# Antibody Fv variants against a Caulobacter anti-anti-sigma factor

The target, an anti-anti-sigma factor from Caulobacter (residues named without a prefix): MGNGLSNISEYTVKLSGSLTVATIAEAYQSLVTGLDRGEPVVVDLDAVVEADLTLAQLLESARRTAAERGQALRLEKPAEGAVLQVLERGGFLDPGDADRVHFWCGEQ

The starting Fv (H: for heavy, L: for light, each numbered sequentially): VH: EVQLVQSGAEVKKPGASVKVSCKASGYTFTNGLMHWVRQAPGQGLEWIGGIAPFDGNTRYRRKFQGRVTMTADTSTSTVYMELSSLRSEDTAVYYCARSKKEYIDYWGQGTLVTVSS VL: DVQVTQSPSSLSASVGDRVTITCRSSQSLEEEFFYNGLSWYLHKPGKAPQLLIYEISNRASGVPDRFSGSGSGTDFTLTISSLQPEDFATYYCMQFQNSPYTFGQGTKVEIK

In silico complex, binder last:
């Protein structure tokens, strides 16, 4: 039930384009800005066309930071396409971390 | 403006349980963590654990695992800490404390729990 | 678990002295992204602890500029540049990087 609070103010971080080690700095700043608001954050990856492990690591760091702050952080939609492929190759979807799998892939 | 108001002092016998409350006001209760920190006589500050009110997720220091339960009631903006199987070394002042980032910025007034045989 | 150890455990100093307290963590507290998990607190008997420094070097609201924090990695320092009578207290560092969060054992500062 990750989206049962439809009347709650949420801040959307939209990431787009190529998100790799060479280009990740803007995505990092967008995430910092969103997290520092202290409100629930939704990350939209719909416009991401290329990713490498740097994006996965960035969002894992953001997930951990939100948890350490008691702040909701979720994806707008489950990971797909290029992002999903990076997660699979990088071992981010190993079943031993249910919270991580839920974050990237959604409930169930 | 942020206030954390704790329940009053408790005197307990060994083997009993205690439940301390912490009522929050002046901020959005579901944004942030609520921590519990204690100080026994002559000792330093000791983190016990914390709870995220937005989803009820808890984290406990290993030495308290199995004896502590933290809960949050969003309808009253109140966090509770229950410590069971009390021993004399659990005598301490118990603080609730809030964080919204990676530091505690507000503390409750403290609740003295005395465990005496 | 990450442990933090303060040095010294206690000290005596005169009004006007420069005081330095160190905090060492058992693991690096730096992360390439989102690092900010080391803070310092002042605690006087009968009162709740008070935030002094957050995110290594930022003074909390109302904290005098004689208090400063610095450090990186595993080594952190709280400095009081000119000790005042009201600074008689116990000081704690806290790591908030990795749960379980931990405090240092405390440094008691006594005025000669």
């Amino acid at each position: 039930m990750g989206n049962g609070l439809s009347n709650i103010s949420e801040y959307t971080v939209k990431l787009s384009g190529s998100l790799t080690v060479a280009t990740i700095a803007e995505a990092y700043q967008s995430l910092v800005t969103g997290l520092d608001r202290g409100e629930p954050v939704v990350v939209d990856l719909d416009a991401v066309v290329e990713a490498d492990l740097t994006l996965a690591q960035l969002l894992e760091s953001a997930r951990r930071t939100a948890a350490e702050r008691g702040q909701a952080l979720r994806l707008e939609k489950p990971a797909e396409g290029a992002v999903l492929q990076v997660l699979e190759r990088g071992g981010f979807l190993d079943p031993g971390d249910a919270d991580r799998v839920h974050f990237w892939c959604g409930e169930q | 403006e942020v206030q954390l108001v704790q329940s009053g002092a408790e005197v307990k016998k060994p083997g009993a349980s205690v439940k301390v409350s912490c009522k929050a006001s002046g901020y959005t209760f579901t944004n942030g963590l609520m921590h519990w920190v204690r100080q026994a006589p002559g000792q330093g500050l000791e983190w016990i654990g914390g709870i995220a009110p937005f989803d009820g997720n808890t984290r406990y220091r290993r030495k308290f695992q199995g004896r502590v339960t933290m809960t949050a009631d969003t309808s009253t903006s109140t966090v509770y800490m229950e410590l069971s199987s009390l021993r004399s070394e659990d005598t301490a002042v118990y603080y609730c404390a809030r964080s919204k980032k990676e530091y505690i910025d507000y503390w409750g007034q403290g609740t003295l729990v005395t465990v005496s045989s | 678990d990450v442990q933090v150890t303060q040095s010294p455990s206690s000290l005596s100093a005169s009004v006007g002295d420069r005081v330095t307290i160190t905090c060492r963590s058992s693991q690096s507290l730096e992360e390439e992204f989102f690092y900010n998990g080391l803070s310092w607190y002042l605690h006087k008997p009968g009162k709740a602890p008070q935030l002094l420094i957050y995110e290594i070097s930022n003074r909390a609201s109302g904290v005098p500029d004689r208090f400063s924090g610095s450090g990186s990695g595993t080594d952190f320092t709280l400095t009081i540049s000119s000790l005042q009578p009201e600074d008689f207290a116990t000081y704690y560092c806290m790591q908030f990087q990795n749960s379980p969060y931990t405090f240092g054992q405390g440094t008691k500062v006594e005025i000669k």

All structures and binding effects described here came from computation, and none was measured.

## H:R59I and L:E31Q

The mutant combining H:R59I with L:E31Q was expected to be a far weaker binder than the starting baseline. H:Arg59, in CDR-H2, had formed a salt bridge with Glu68, whereas L:Glu31, in CDR-L1, had made no lasting contact. The mutant could not be placed reliably on the target. Losing the charge opposite Glu68 was a plausible cause, although neither swap was tested alone.

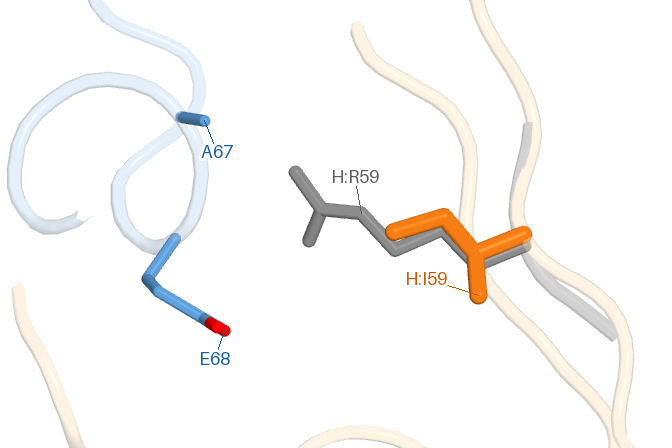
H:R59I laid onto the baseline pose, with the old side chain in gray, the new one in orange, and target residues Ala67 and Glu68 in blue. Here and below, any dashes link polar atoms that lie close in one sampled model; the description keeps to bonds found in a majority of the models.

## H:G32D and H:L33W

Together, the CDR-H1 swaps H:G32D and H:L33W were predicted to be severely damaging. H:Gly32 had shared a backbone hydrogen bond with Gly70, and H:Leu33 had rested against Glu68, Arg69 and Gly70, where a target helix ran into a loop. No dependable pose emerged for the mutant. Such a close backbone approach may have left little room for an aspartate and a tryptophan side by side.

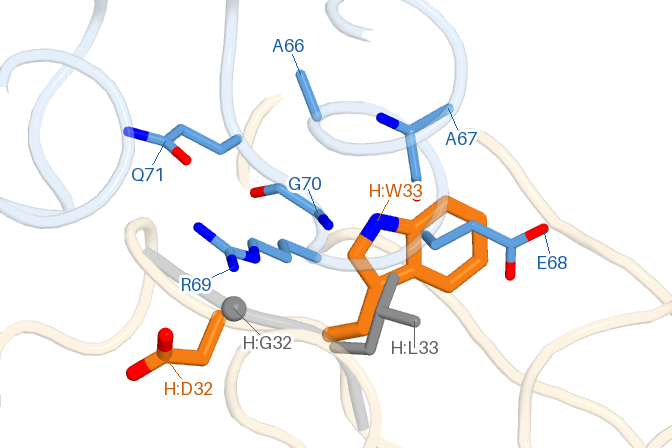
H:G32D and H:L33W overlaid on the baseline pose, beside the target stretch from Ala66 to Gln71.

## L:Y35R

L:Y35R was predicted to be advantageous, and this mutant became the baseline. Neither the tyrosine nor the arginine held a steady target contact from this CDR-L1 position, and elsewhere L:Tyr101 stopped packing against Glu68. The gain belonged to this one swap, but the contacts did not explain it.

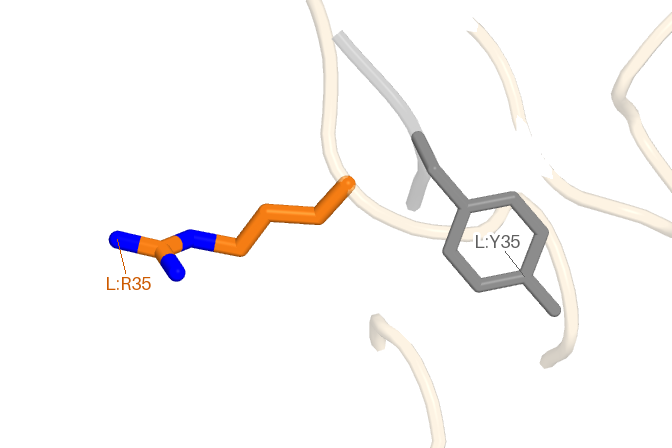
L:Y35R with the previous binder laid onto the new pose and no target residue near enough to draw.

## H:K100I and L:N98E

Adding H:K100I and L:N98E gave what was expected to be a stronger binder, and both swaps were carried forward. In CDR-H3, H:Lys100 had packed against Gly38, while the isoleucine only brushed Asp36, Gly38 and Arg69. Neither L:Asn98 nor L:Glu98, in CDR-L3, engaged the target consistently. H:Lys101 gained packing against Asp36, and H:Gly32 lost its hydrogen bond to Gly70. Removing one of two adjacent positive charges may have helped H:Lys101 settle, but the credit could not be divided between the swaps.

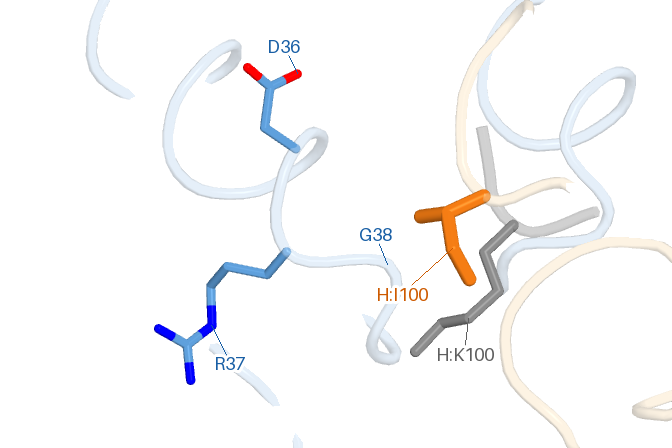
H:K100I beside target residues Asp36, Arg37 and Gly38.

## H:I100K and H:K101F

A much weaker binder was expected when the reversal H:I100K was paired with H:K101F. The restored H:Lys100 packed against Gly38 again. H:Phe101 lay against Asp36, Gly38 and Arg69, but could not keep the salt bridge that H:Lys101 had made with Asp36. L:Arg35 took up a bridge to Asp36 instead, which brought it near the like-charged Arg69, and L:Phe34 lost contact with Leu31 and its backbone hydrogen bond to Arg69. Aromatic packing seemed a poor substitute for the original charge pair, though the reversal may also have cost something.

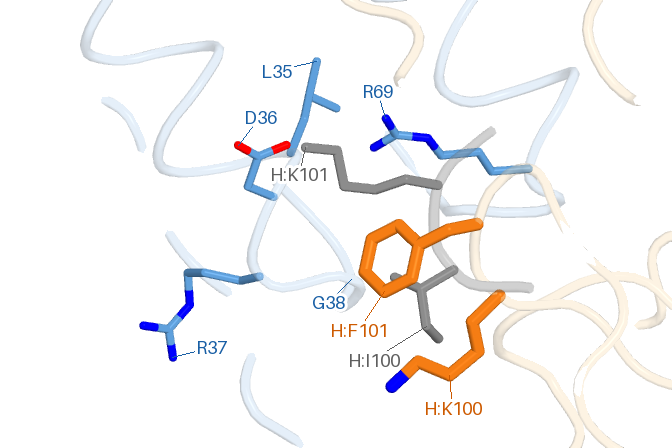
H:I100K and H:K101F with the target's Leu35 to Gly38 and Arg69.

## L:F33A and L:S99N

The pair L:F33A and L:S99N was predicted to be highly damaging. From CDR-L1, L:Phe33 had covered the helical residues Tyr28, Leu58 and Ser61, with its backbone hydrogen-bonded to Tyr28. Alanine kept none of this, and the neighbors loosened too: L:Phe34 left Leu31 and L:Arg35 left Thr65. In CDR-L3, L:Asn99 grazed Glu68 much as the serine had, so the missing ring was the likelier cause.

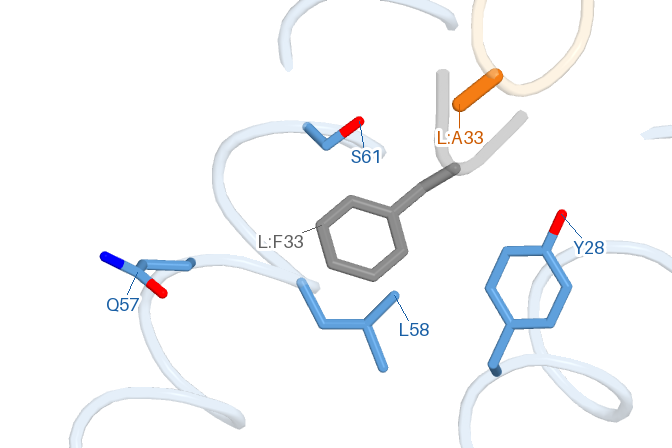
L:F33A opposite target residues Tyr28, Gln57, Leu58 and Ser61.

## H:G32N and H:I100E

With H:G32N and H:I100E, the Fv was expected to be a far weaker binder. H:Gly32 had lightly touched Gly38, Arg69 and Gly70, and H:Ile100 had done the same with Asp36, Gly38 and Arg69. The mutant had no reliable pose from which to read new contacts. Asparagine may have crowded the glycine site, or glutamate may have been repelled by Asp36.

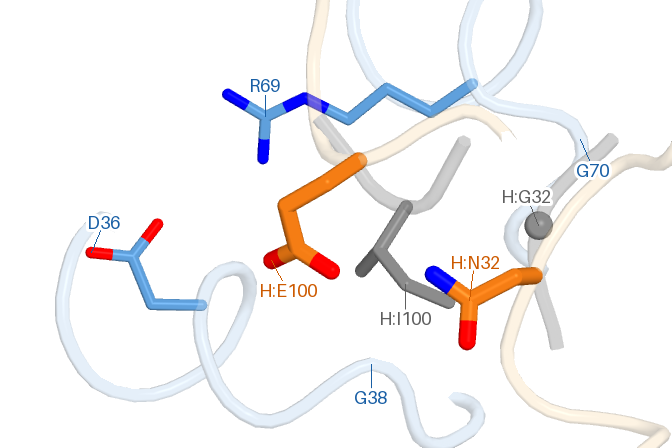
H:G32N and H:I100E near target residues Asp36, Gly38, Arg69 and Gly70.

## H:E102Y and L:F34V

Combining H:E102Y with L:F34V was predicted to be damaging. In CDR-H3, tyrosine still packed against Arg69, but offered a hydrogen bond where H:Glu102 had made a salt bridge. L:Phe34 had occupied a largely nonpolar helical patch formed by Tyr28, Leu31, Val32, Leu35, Leu58, Ser61, Ala62 and Thr65. The much shorter valine only just reached Thr65, and the pose shifted. New hydrogen bonds from the heavy chain to the backbone of Asp36, Gly38 and Gly70 apparently did not make up for the losses.

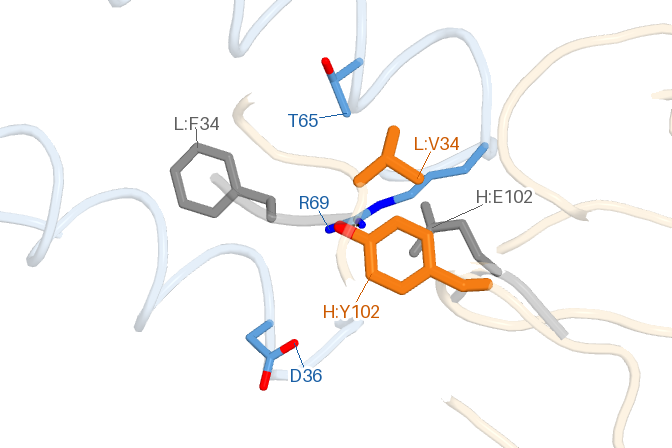
H:E102Y and L:F34V with the target's Asp36, Thr65 and Arg69, the baseline binder laid onto the new pose.

## H:G32A and L:F34T

The mutant carrying H:G32A and L:F34T was expected to be a much weaker binder. No trustworthy pose was found. Threonine, small and polar, was presumably ill suited to the hydrophobic patch that L:Phe34 had filled. Even a methyl group may also have been unwelcome at H:Gly32, beside Gly38 and Gly70, but the two effects could not be separated.

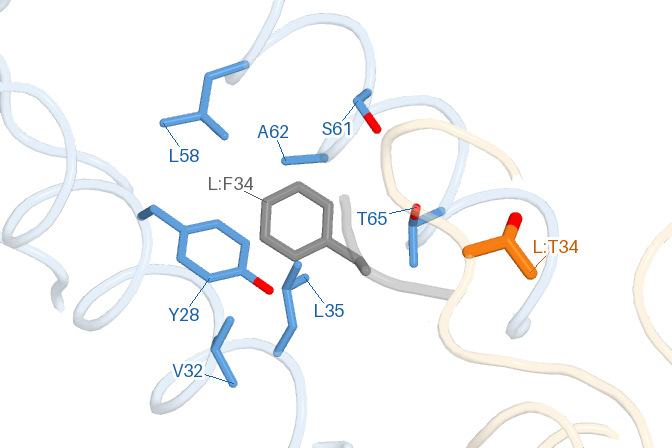
L:F34T laid onto the baseline pose, among target residues including Tyr28, Val32, Leu35, Leu58 and Thr65.

## H:A52T

On its own, H:A52T in CDR-H2 was predicted to be damaging. Threonine sat against Gly70 as alanine had, but nearby H:Phe54 lost its packing with Gly70 and Gln71, while H:Arg59 gained a hydrogen bond to the Ala67 backbone. The branched side chain probably took up enough extra room to ease H:Phe54 off this part of the target loop.

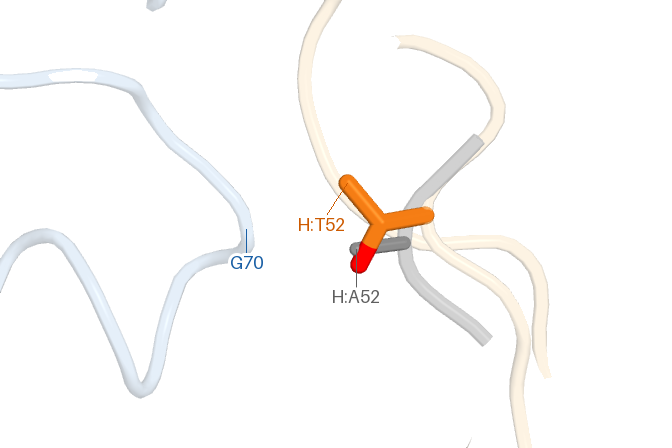
H:A52T against the target's Gly70.

## H:L33R

H:L33R was predicted to be tolerated, with essentially no change, and was not kept. Leucine's packing against Arg69 and Gly70 gave way to hydrogen bonds from arginine to the backbone of Ala67 and Glu68, and H:Arg59 also bonded to the Ala67 backbone. Exposed carbonyls at a helix end generally suit arginine, so the polar gains may have roughly balanced the lost packing.

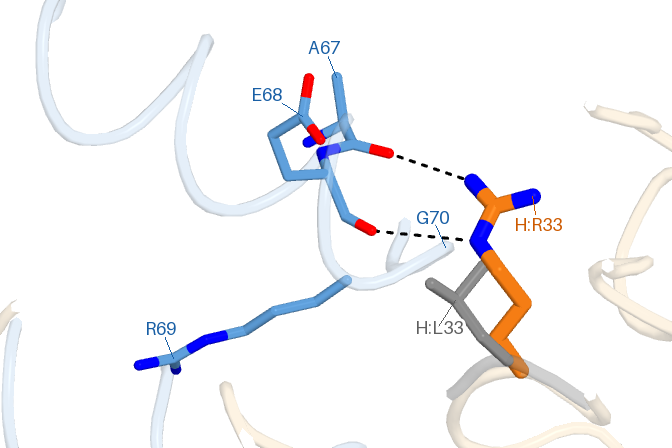
H:L33R alongside target residues Ala67 to Gly70.

## H:N31R and L:F34V

A weaker binder was expected from H:N31R together with L:F34V. In CDR-H1, H:Asn31 had packed against Gly38, and the arginine instead hydrogen-bonded to the backbone of Arg37 and Gly38. L:Val34 again left the hydrophobic patch, merely skimming Thr65 and Arg69. The pose moved, bringing L:Glu32 onto Tyr28 and L:Phe33 onto Leu31. Since both mutants containing this valine shifted and lost ground, the missing phenylalanine was the likely common cause.

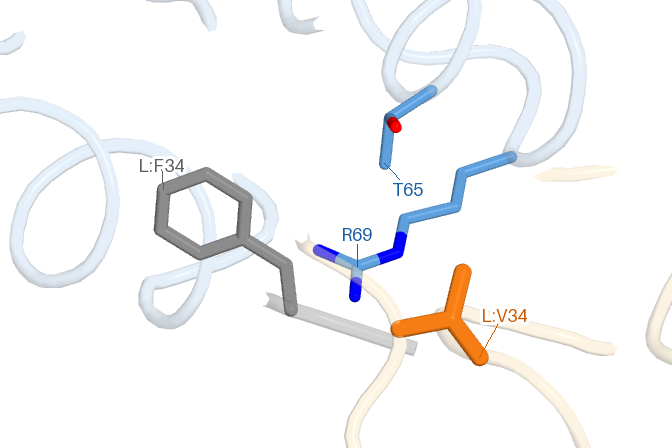
L:F34V near the target's Thr65 and Arg69, with the baseline binder laid onto the new pose.

## H:I100D and L:Y101F

The swaps H:I100D and L:Y101F were jointly predicted to be very damaging. H:Asp100 kept only a faint contact with Arg69 and no longer touched Asp36 or Gly38. In CDR-L3, removing the hydroxyl of L:Tyr101 turned a hydrogen bond with Glu68 into simple packing, although L:Ser99 picked up hydrogen bonds to that glutamate. L:Phe34 also lost its backbone bond to Arg69. With Glu68 still partnered, suspicion fell more on the new negative charge near Asp36, though this remained an inference.

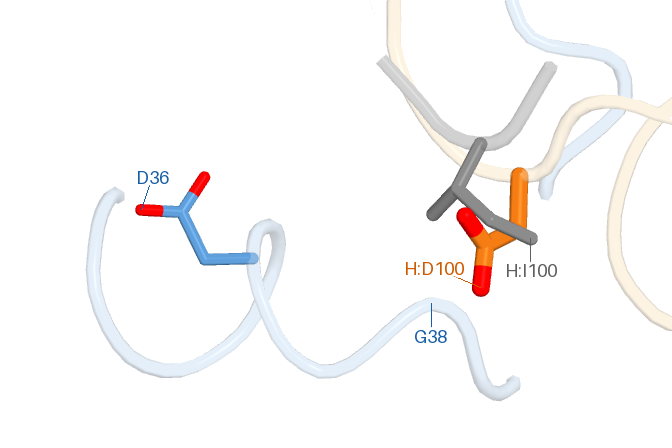
H:I100D with target residues Asp36 and Gly38.

## H:K101R

The H:K101R mutant was expected to be a weaker binder. Arginine preserved the salt bridge to Asp36 and the packing against Asp36 and Arg69, and H:Arg59 gained a hydrogen bond to the Ala67 backbone. Nothing in these contacts accounted for the preference for lysine.

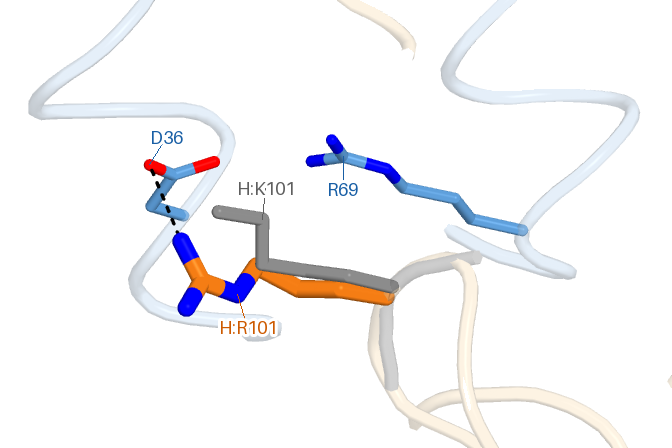
H:K101R next to the target's Asp36 and Arg69.

## L:F33Y and L:F96G

Introducing L:F33Y and L:F96G was predicted to be advantageous, and both joined the baseline. L:Tyr33 retained the phenylalanine's packing against Tyr28, Leu58 and Ser61 and its backbone bond to Tyr28. Neither L:Phe96 nor L:Gly96 made a stable target contact from CDR-L3. Glu68 exchanged its hydrogen bond with L:Tyr101 for one with the L:Ser99 backbone, and H:Glu102 lost packing against Arg69 while keeping the salt bridge. Glycine may have let CDR-L3 rearrange, but the contacts did not show which swap helped.

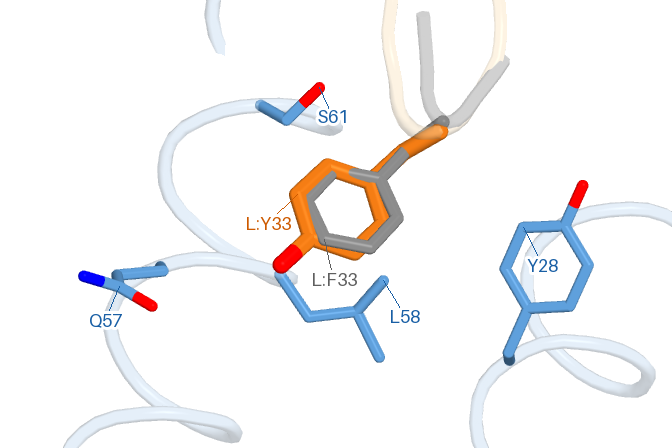
L:F33Y facing target residues Tyr28, Gln57, Leu58 and Ser61.

## H:I100D and L:S99Y

Against that baseline, H:I100D with L:S99Y was expected to give a far weaker binder. H:Ile100 had brushed Asp36, Arg37, Gly38 and Arg69, whereas aspartate again grazed only Arg69. L:Ser99 had bonded to Glu68 through its own backbone, while the tyrosine packed against Glu68 and bonded to that residue's backbone. L:Arg35 gained a salt bridge to Glu68, and H:Ala52 came away from Gly70. The result fitted an aversion to acidic replacements for H:Ile100, although none had been tested alone.

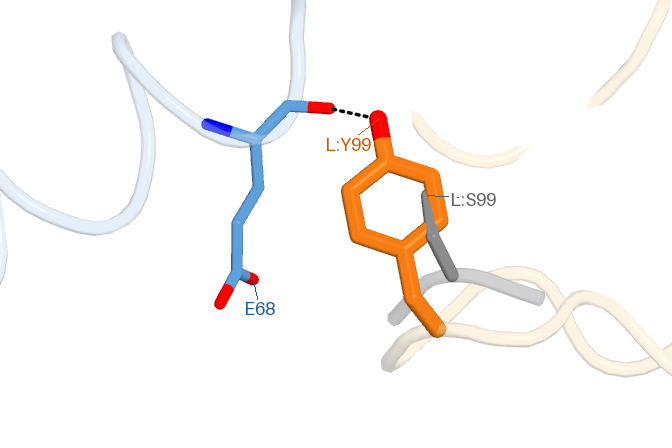
L:S99Y beside the target's Glu68.

## H:L33R on the updated baseline

Repeated in this background, H:L33R was again predicted to be tolerated without a clear gain, and the leucine stayed. As before, packing against Arg69 and Gly70 was traded for hydrogen bonds to the Ala67 and Glu68 backbone. H:Arg59 added a bond to the Ala67 backbone and a salt bridge with Glu68, yet the extra polar contacts brought no net predicted benefit.

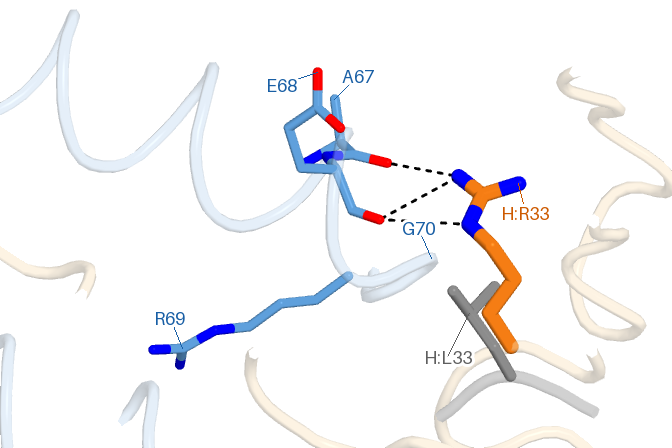
H:L33R in the updated baseline, with target residues Ala67 to Gly70.

## The best design and what the predictions favored

The best design carried H:K100I, L:F33Y, L:Y35R, L:F96G and L:N98E. Its interface was modelled with confidence, and it was expected to be a far stronger binder than the starting Fv.

Its sequence was: VH: EVQLVQSGAEVKKPGASVKVSCKASGYTFTNGLMHWVRQAPGQGLEWIGGIAPFDGNTRYRRKFQGRVTMTADTSTSTVYMELSSLRSEDTAVYYCARSIKEYIDYWGQGTLVTVSS VL: DVQVTQSPSSLSASVGDRVTITCRSSQSLEEEYFRNGLSWYLHKPGKAPQLLIYEISNRASGVPDRFSGSGSGTDFTLTISSLQPEDFATYYCMQGQESPYTFGQGTKVEIK

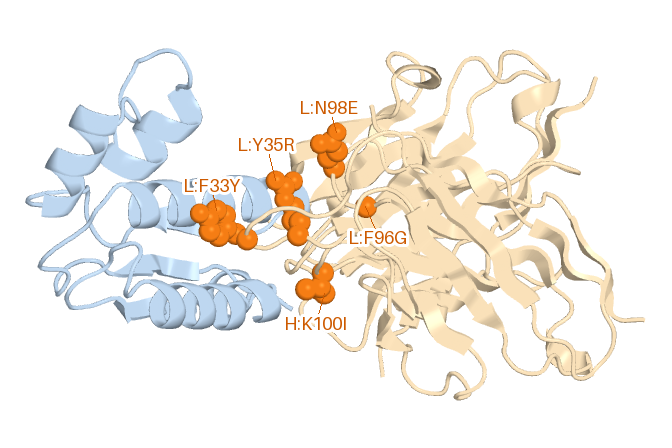
The whole final complex, with the target in pale blue, the binder in pale orange, and side chains that differ from the start as orange spheres.

The predictions favored aromatic CDR-L1 side chains against the target's helices. L:Phe34 filled the hydrophobic patch around Leu31, Val32, Leu35 and Leu58, while L:Tyr33, or phenylalanine in its place, covered Tyr28, Leu58 and Ser61. Beside them, L:Arg35 was preferred to tyrosine and ended up hydrogen-bonded to Thr65, despite lying near Arg64. In CDR-H3, the favored pattern was complementary charge, with H:Lys101 opposite Asp36 and H:Glu102 opposite Arg69, next to an uncharged H:Ile100.

Near Gly70, the predictions favored keeping H:Gly32 and H:Ala52 small, with H:Phe54 against Ile8 and Ala72, while H:Leu33 could equally be arginine. H:Arg59 appeared worth retaining near Glu68, which in the best design bonded to the L:Ser99 backbone.

Single swaps argued against threonine for H:Ala52 and arginine for H:Lys101. Paired swaps argued, less directly, against shrinking either CDR-L1 ring, adding a side chain to H:Gly32, replacing H:Ile100 with an acid, or giving up the CDR-H3 salt bridges.